# Reading an antibody interface, substitution by substitution

The target is a bacterial cytoplasmic protein: MKNVVLFAFRGDSMCFIHVLLYGIELSESGINIRVVLEGESTKLIPELYNENSPLYNLAQKAIKLNLFEGVCKACSTMMGTIEEAKKRNLNILSDMSGHAGMARFINNGFEVITF

The starting antibody Fv, with heavy and light chains each numbered sequentially: VH: QVQLVQSGAEVKKPGSSVKVSCKASGGSISRLMVSWVRQAPGQGLEWMGWILQKFDLLNYAQKFQGRVIITADESSNTAYMELNSLKSEDTAVYYCAKIYNNLYRPGSGSSHLYIDIWGQGTMVTVSS VL: DIVLTQTPLSLPVSLGDQASISCRSSQSLLQSNGDNAFHWYLQKPGQSPKLLIYKASDRYSGVPDRFSGSGSGTDFTLKISRVEAEDLGVYFCSQLELLVPVTFGAGTKLELK

In silico complex, binder last:
């Protein structure tokens, strides 16, 4: 079984759409896939749950597939989205000095791809 | 070259609904990013929403949220805009339009979105 | 919503005149790659709008070189070096980004004196 984790750093919505598309594609291909929101991508957390967002349908599909491993605590705090993440019961990741770390994925055989 | 051909003019009563069609040729409707824009007589352009069916992307203007339904049907190669609970101020020409985008071109470093092709327009008149 | 303010709303000209149309955005339209998410359209009488200039300064295919676009960020200008009869109509500025509601300026009617 292949294990892949996508770390989304960039806040550009076109880049983030591809994170969602690859997450869904890999999941439907039978790959064990997780998505971590880091950096500026954490500003997009409200868009995942906003029915008026063009991202909503893709984001809800990713949520239904349980693709989101979690979001960076430090970054979502900085972007002002930490309370939305908590409200939506997203995992808040802080294992690397308040940020979402990569080591636990690498140590568990995940290939890490950054966006 | 992509072309967009819309359904004919309609006269509607207040409170009813209208469904305008937009048939594509020279490309698959499901792969096109299709926007709907209206223009009341003597007025400017007002964006209503857009759809990109292949990527399951859909966006409605706040003003029309709850009244507008934008869809695409791959089998007929046609996009649709349905506007419910019509009022006289909904009297307008309704355009479908193609938004150029680079979502299908990996390696492109930037987001480029602009309307490049317009349908001929559909006049919808709402009167009692 | 991003507001686009066009000036003037009406521009009377004689054929052969130079014409200049301004559009101001309530927010910067400059993207991180240096491109502007800003476009110009021309609607001739009785016709659908047509793309004229995209990304503030790039002429669309088939658009004569007498049309030029300039500006960046919040202030944009469309110039016509020598107005011809086929240039008459209403000019709209527009912004279009994925997560932002699409908006248009109110239009500038280019018409004969």

Every structure and effect described here is a computer prediction, and none has been confirmed by experiment.

## Heavy CDR-H2 and the two CDR3 loops

Q: What do heavy N59M and light V100N do to the starting design in round 1?

A: They are predicted to improve binding, and the pair becomes the baseline. Heavy Met59 lies against target Pro54 as Asn59 did, and its nonpolar side chain may suit the proline ring better. Light position 100 makes no consistent contact either way, and heavy Gln65 loses its hydrogen bond to target Asn52. The contacts do not clearly explain the gain.

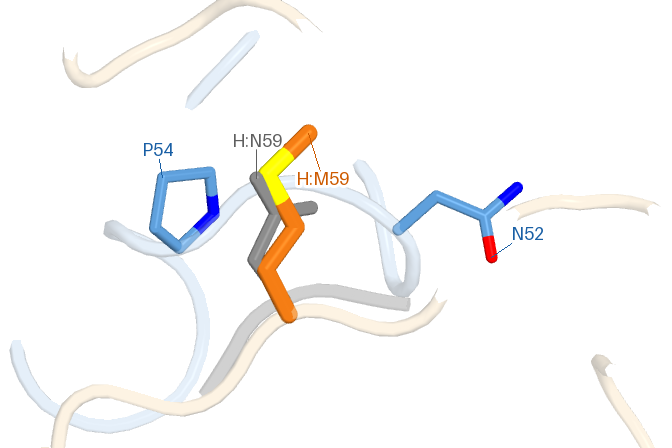
Heavy N59M near target Asn52 and Pro54, with the old side chain in gray, the new one in orange and target residues in blue. Dashes in these pictures mark polar contacts in a single prediction; the description keeps to bonds found in a majority of the models.

Q: Round 2 tries heavy P106S and H112M in CDR-H3. How do they fare?

A: They are predicted to be neutral, so the baseline stays. Heavy Pro106 rests on target His18, a contact that serine gives up, while position 112 stays clear of the target. Heavy Leu113 newly meets target Met14, which may offset the loss.

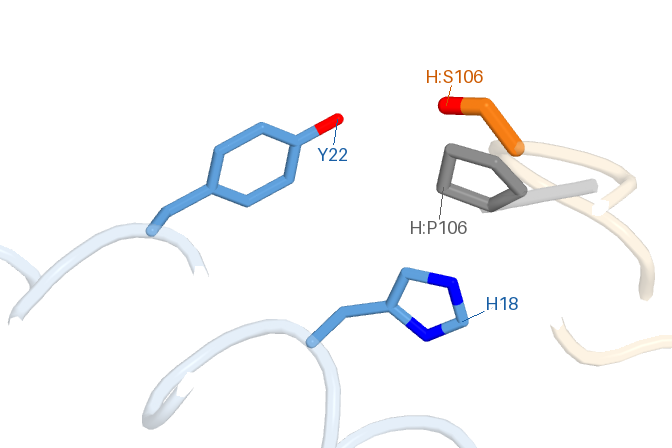
Heavy P106S with target His18 and Tyr22.

Q: What follows from heavy N102E, heavy L103T and light L98Y in round 3?

A: Predicted affinity falls sharply, and the set is dropped. In the baseline, heavy Asn102 and Leu103 lie against target Met14, the Leu103 backbone hydrogen-bonds to target His18, and light Leu98 touches target Ser13. The variant has no reliable bound structure. Adding charge and polarity around a methionine may be costly, but the three effects cannot be separated.

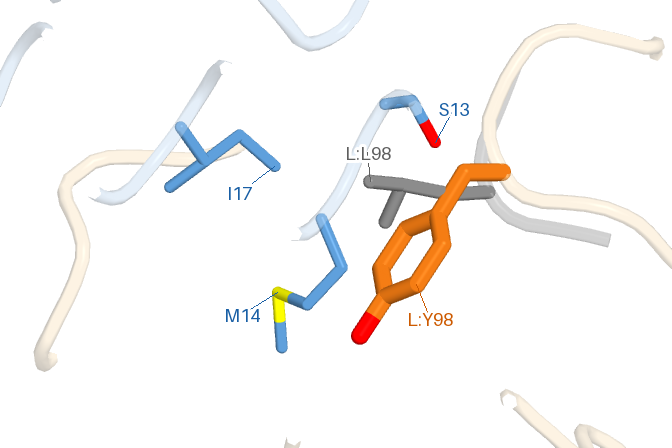
Light L98Y with target Ser13, Met14 and Ile17.

Q: How does the design respond to heavy F55W and P106T in round 4?

A: The pair is predicted to be tolerated, with no real gain, and is not kept. Heavy Phe55 contacts target Leu21, and the larger tryptophan also reaches Ile17 and His18. Heavy Thr106 only grazes that histidine, where proline sat against it. The changes may cancel, or this extra coverage may be worth little.

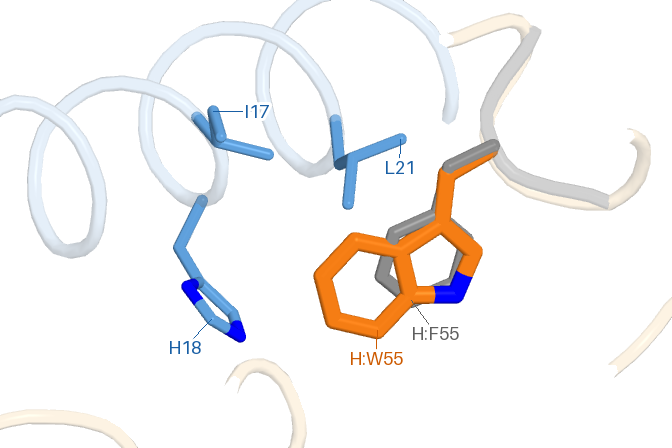
Heavy F55W with target Ile17, His18 and Leu21.

## Light CDR-L3 and the heavy loops around it

Q: Round 5 combines heavy S110D, heavy S111N and light L98F. What is the result?

A: The design is predicted to bind more tightly and becomes the baseline. Light Leu98 touched only target Ser13, whereas Phe98 spreads across Ser13, Met14, Ile17, Pro54 and Leu55. A broad aromatic ring plausibly suits this mostly nonpolar patch, though it is not tested alone.

Heavy Asn111 keeps serine's contact with target Met14, while Asp110 loses a faint one. Heavy Leu103 now also reaches target Ile17, and heavy Leu113 reaches Met14.

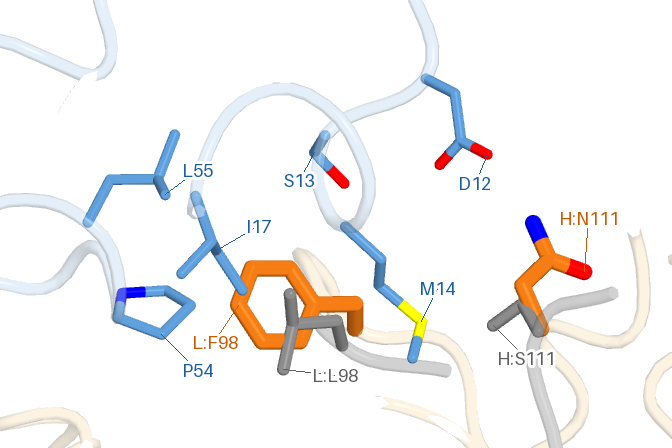
Light L98F and heavy S111N with target Asp12, Ser13, Met14, Ile17, Pro54 and Leu55.

Q: What comes of heavy F55Y, M59S and L103M with light F98V in round 6?

A: The design is predicted to bind far more weakly and is set aside. Heavy Tyr55 still meets target Leu21, and heavy Ser59 still meets Pro54. Heavy Met103 keeps target Met14 and Ile17 and adds a backbone hydrogen bond to His18. Light Val98, however, retains only Met14 from the patch phenylalanine covered, making that lost packing the likeliest cause.

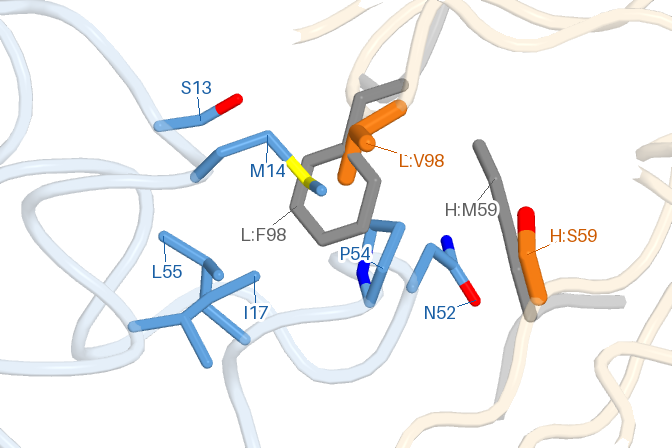
Light F98V and heavy M59S with target Ser13, Met14, Ile17, Asn52, Pro54 and Leu55.

Q: Where do heavy D56K, L57V and L113G take the design in round 7?

A: They are predicted to be severely damaging, and the baseline holds. Heavy Asp56 normally hydrogen-bonds to target Asn57, while heavy Leu57 and Leu113 cover target Ile17 and Met14 respectively. No dependable complex emerges for the variant. Lysine reverses the charge and cannot accept that bond, and valine and glycine offer less nonpolar surface, so any of them could contribute.

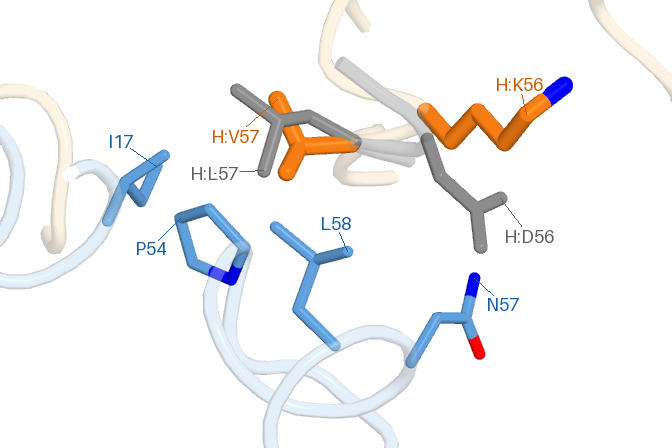
Heavy L57V and D56K with target Ile17, Pro54, Asn57 and Leu58.

Q: Round 8 pairs heavy L103R with light F98L. What happens?

A: The pair is predicted to impair binding greatly and is discarded. Heavy Arg103 leaves target Met14 and Ile17, as might be expected of a charged group at a greasy surface. Light Leu98 holds target Ser13 and Met14 but releases Ile17, Pro54 and Leu55. Heavy Leu113 also loses Met14, and new contacts from heavy Tyr104 to target Met14 and Cys15 apparently cannot compensate.

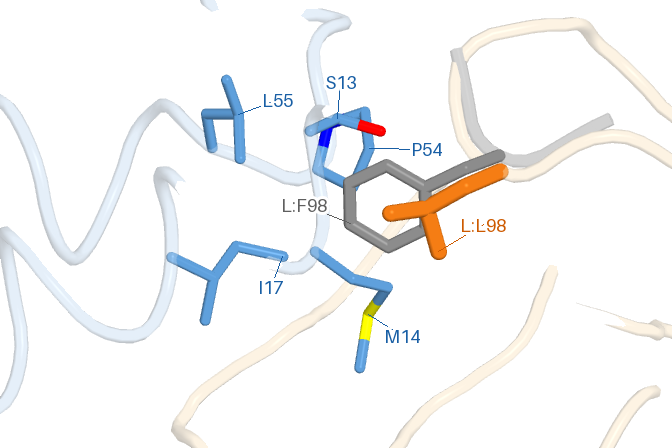
Light F98L with target Ser13, Met14, Ile17, Pro54 and Leu55.

Q: What is the effect of heavy D56G and light L99P in round 9?

A: Predicted affinity falls steeply, leaving the baseline in place. Glycine has no side chain to bond with target Asn57. Proline replaces a leucine that lies against target Ser13, Glu47 and Pro54, and it may also distort CDR-L3. These are inferences, since the variant's placement on the target is uncertain.

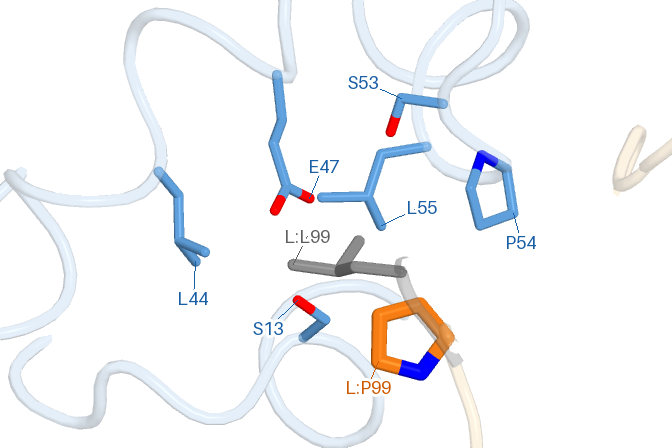
Light L99P with target Ser13, Leu44, Glu47, Ser53, Pro54 and Leu55.

## Contacts from CDR-H2 and CDR-H3

Q: How do heavy F55L, D56Q, N111K and L113T fare in round 10?

A: Together they are predicted to be strongly deleterious, and none is kept. They alter the residues facing target Leu21 and Asn57, along with both Asn111 and Leu113 at target Met14. Glutamine can hydrogen-bond, but it is longer than aspartate and uncharged. Without a trustworthy model of this complex, the cause stays open.

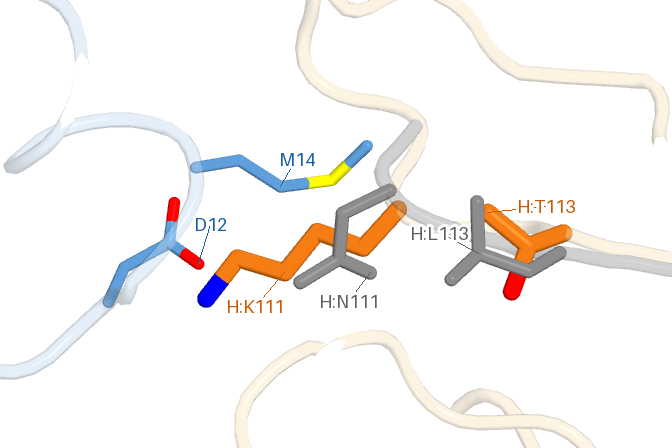
Heavy N111K and L113T with target Asp12 and Met14.

Q: Round 11 brings heavy D56S and L58V. What do they do?

A: The design is predicted to bind much more weakly, so the baseline remains. Heavy Ser56 loses the hydrogen bond and only brushes target Asn57 and Leu58. Heavy position 58 skims the target around Pro54 and Asn57 as either leucine or valine. Heavy Leu103 also slips off target Ile17. The result points toward the aspartate's bond, without isolating it.

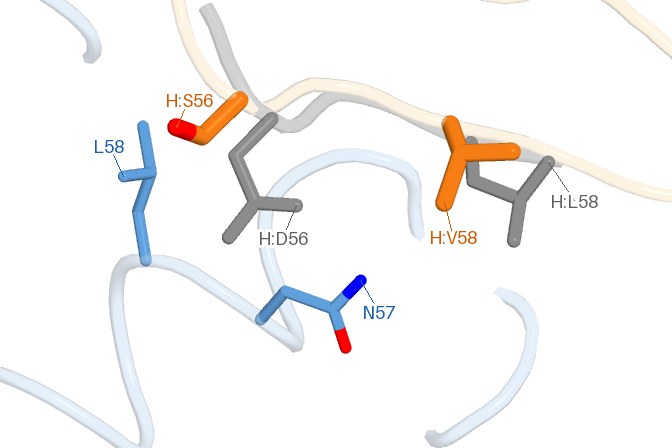
Heavy D56S and L58V with target Asn57 and Leu58.

## The light loops and their heavy neighbours

Q: What do heavy L58F, heavy P106R and light F98M yield in round 12?

A: They are predicted to impair binding severely and are not carried forward. Heavy Phe58 stays as peripheral as leucine, and heavy Arg106 loses proline's now faint touch on target His18. Light Met98 keeps target Ser13, Met14 and Ile17 but misses Pro54 and Leu55. A flexible nonpolar chain seems a poor stand-in for the ring.

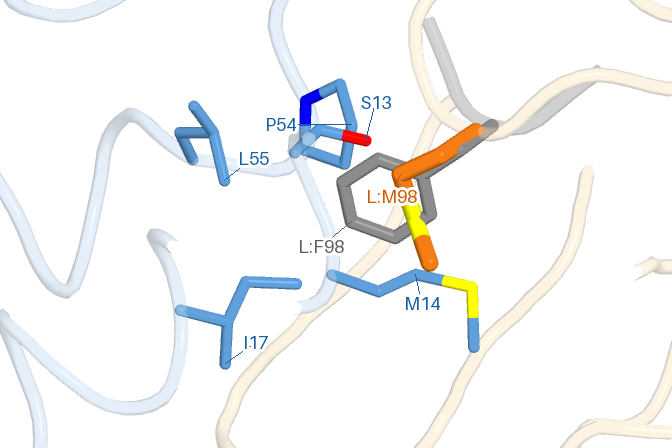
Light F98M with target Ser13, Met14, Ile17, Pro54 and Leu55.

Q: In round 13, how does the design take heavy P106G and light L99R?

A: Predicted affinity falls a long way, and the baseline is unchanged. Light Arg99 gains a hydrogen bond to target Ser13 and a salt bridge with Glu47, but gives up leucine's contact with Pro54. Heavy Gly106 grazes target His18 much as proline does. Heavy Asp56 gains target Leu58, while heavy Leu103 loses Ile17 and heavy Leu113 loses Met14. The new polar bonds appear not to repay the lost packing.

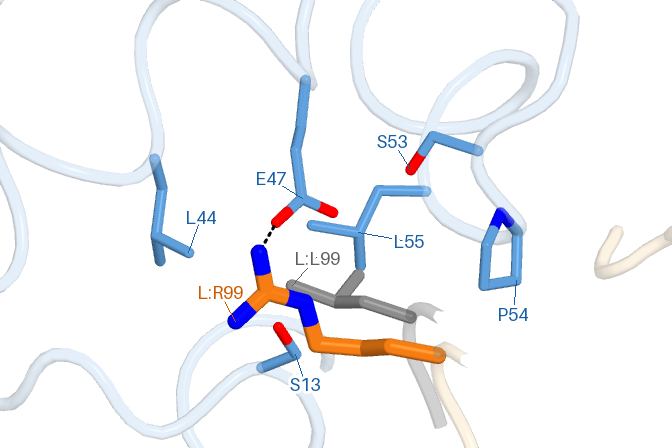
Light L99R with target Ser13, Leu44, Glu47, Ser53, Pro54 and Leu55.

Q: Round 14 joins heavy D56R and N111M to light F98I and L99F. With what result?

A: The set is predicted to be highly damaging and is dropped. It removes the aspartate that bonds to target Asn57, alters a contact with target Met14, and reshapes both light residues over target Ser13 and Pro54. The model finds no convincing arrangement, so the blame cannot be apportioned.

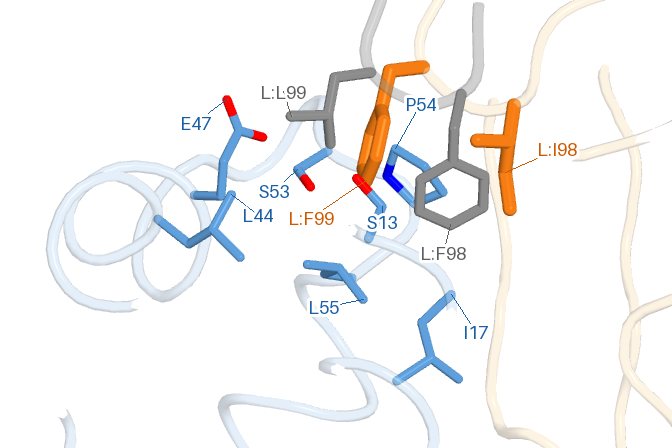
Light L99F and F98I with target Ser13, Ile17, Leu44, Glu47, Ser53, Pro54 and Leu55.

Q: What happens with heavy L58I and G109R plus light N33D and F38L in round 15?

A: They are predicted to be beneficial and form the new baseline. Heavy Ile58 skims target Ser53, Pro54 and Asn57 as leucine did. Neither light position, both in CDR-L1, makes a consistent target contact before or after. Heavy Arg109, replacing a glycine clear of the target, comes near target Arg10, where like charges should repel. The contacts do not account for the gain.

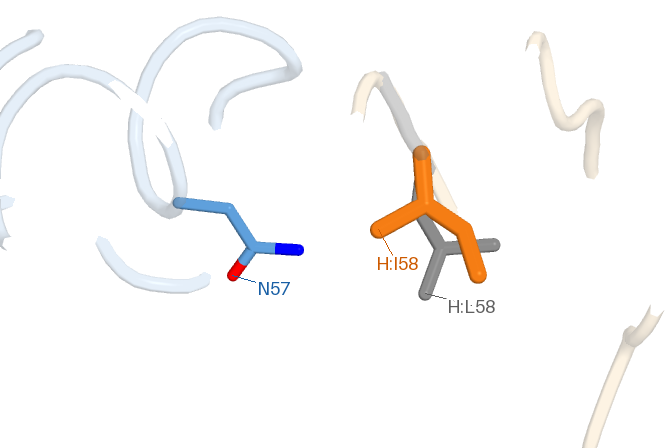
Heavy L58I with target Asn57.

## The whole interface

The best design carries the substitutions of rounds 1, 5 and 15. It is predicted to bind far more tightly than the start, with a confidently modelled interface.

Its sequence is: VH: QVQLVQSGAEVKKPGSSVKVSCKASGGSISRLMVSWVRQAPGQGLEWMGWILQKFDLIMYAQKFQGRVIITADESSNTAYMELNSLKSEDTAVYYCAKIYNNLYRPGSRDNHLYIDIWGQGTMVTVSS VL: DIVLTQTPLSLPVSLGDQASISCRSSQSLLQSDGDNALHWYLQKPGQSPKLLIYKASDRYSGVPDRFSGSGSGTDFTLKISRVEAEDLGVYFCSQLEFLNPVTFGAGTKLELK

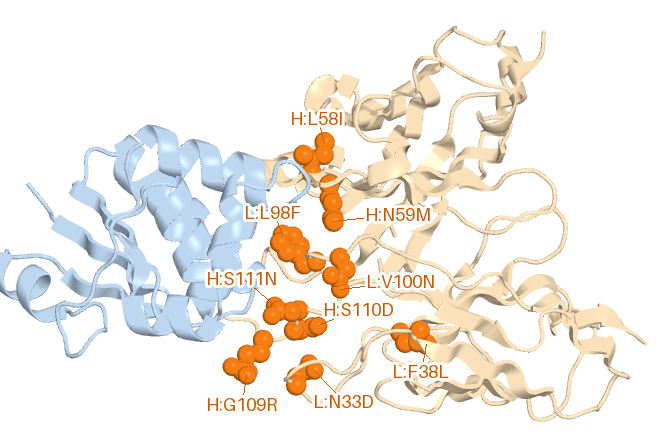
The final complex, with the target in pale blue, the binder in pale orange and side chains that differ from the start as orange spheres.

What does this target want? The predictions favor nonpolar cover over its Met14, Ile17, Leu21, Pro54 and Leu55. Light Phe98 spans much of that surface, with light Leu99 beside it. Heavy Leu103 and Leu113 cover target Met14, and heavy Leu57 meets target Ile17 and Leu58. Heavy Trp50 and Met59 rest on target Pro54, while an aromatic residue at heavy 55 meets Leu21.

Among polar contacts, the predictions favor heavy Asp56 bonded to target Asn57. Heavy Asn111 also hydrogen-bonds to target Asp12 in the final model.

They disfavor replacing heavy Asp56, shrinking light Phe98, or putting arginine at heavy 103 or light 99, even for a salt bridge. Each of those changes comes bundled with others, so the warnings rest on patterns rather than isolated tests.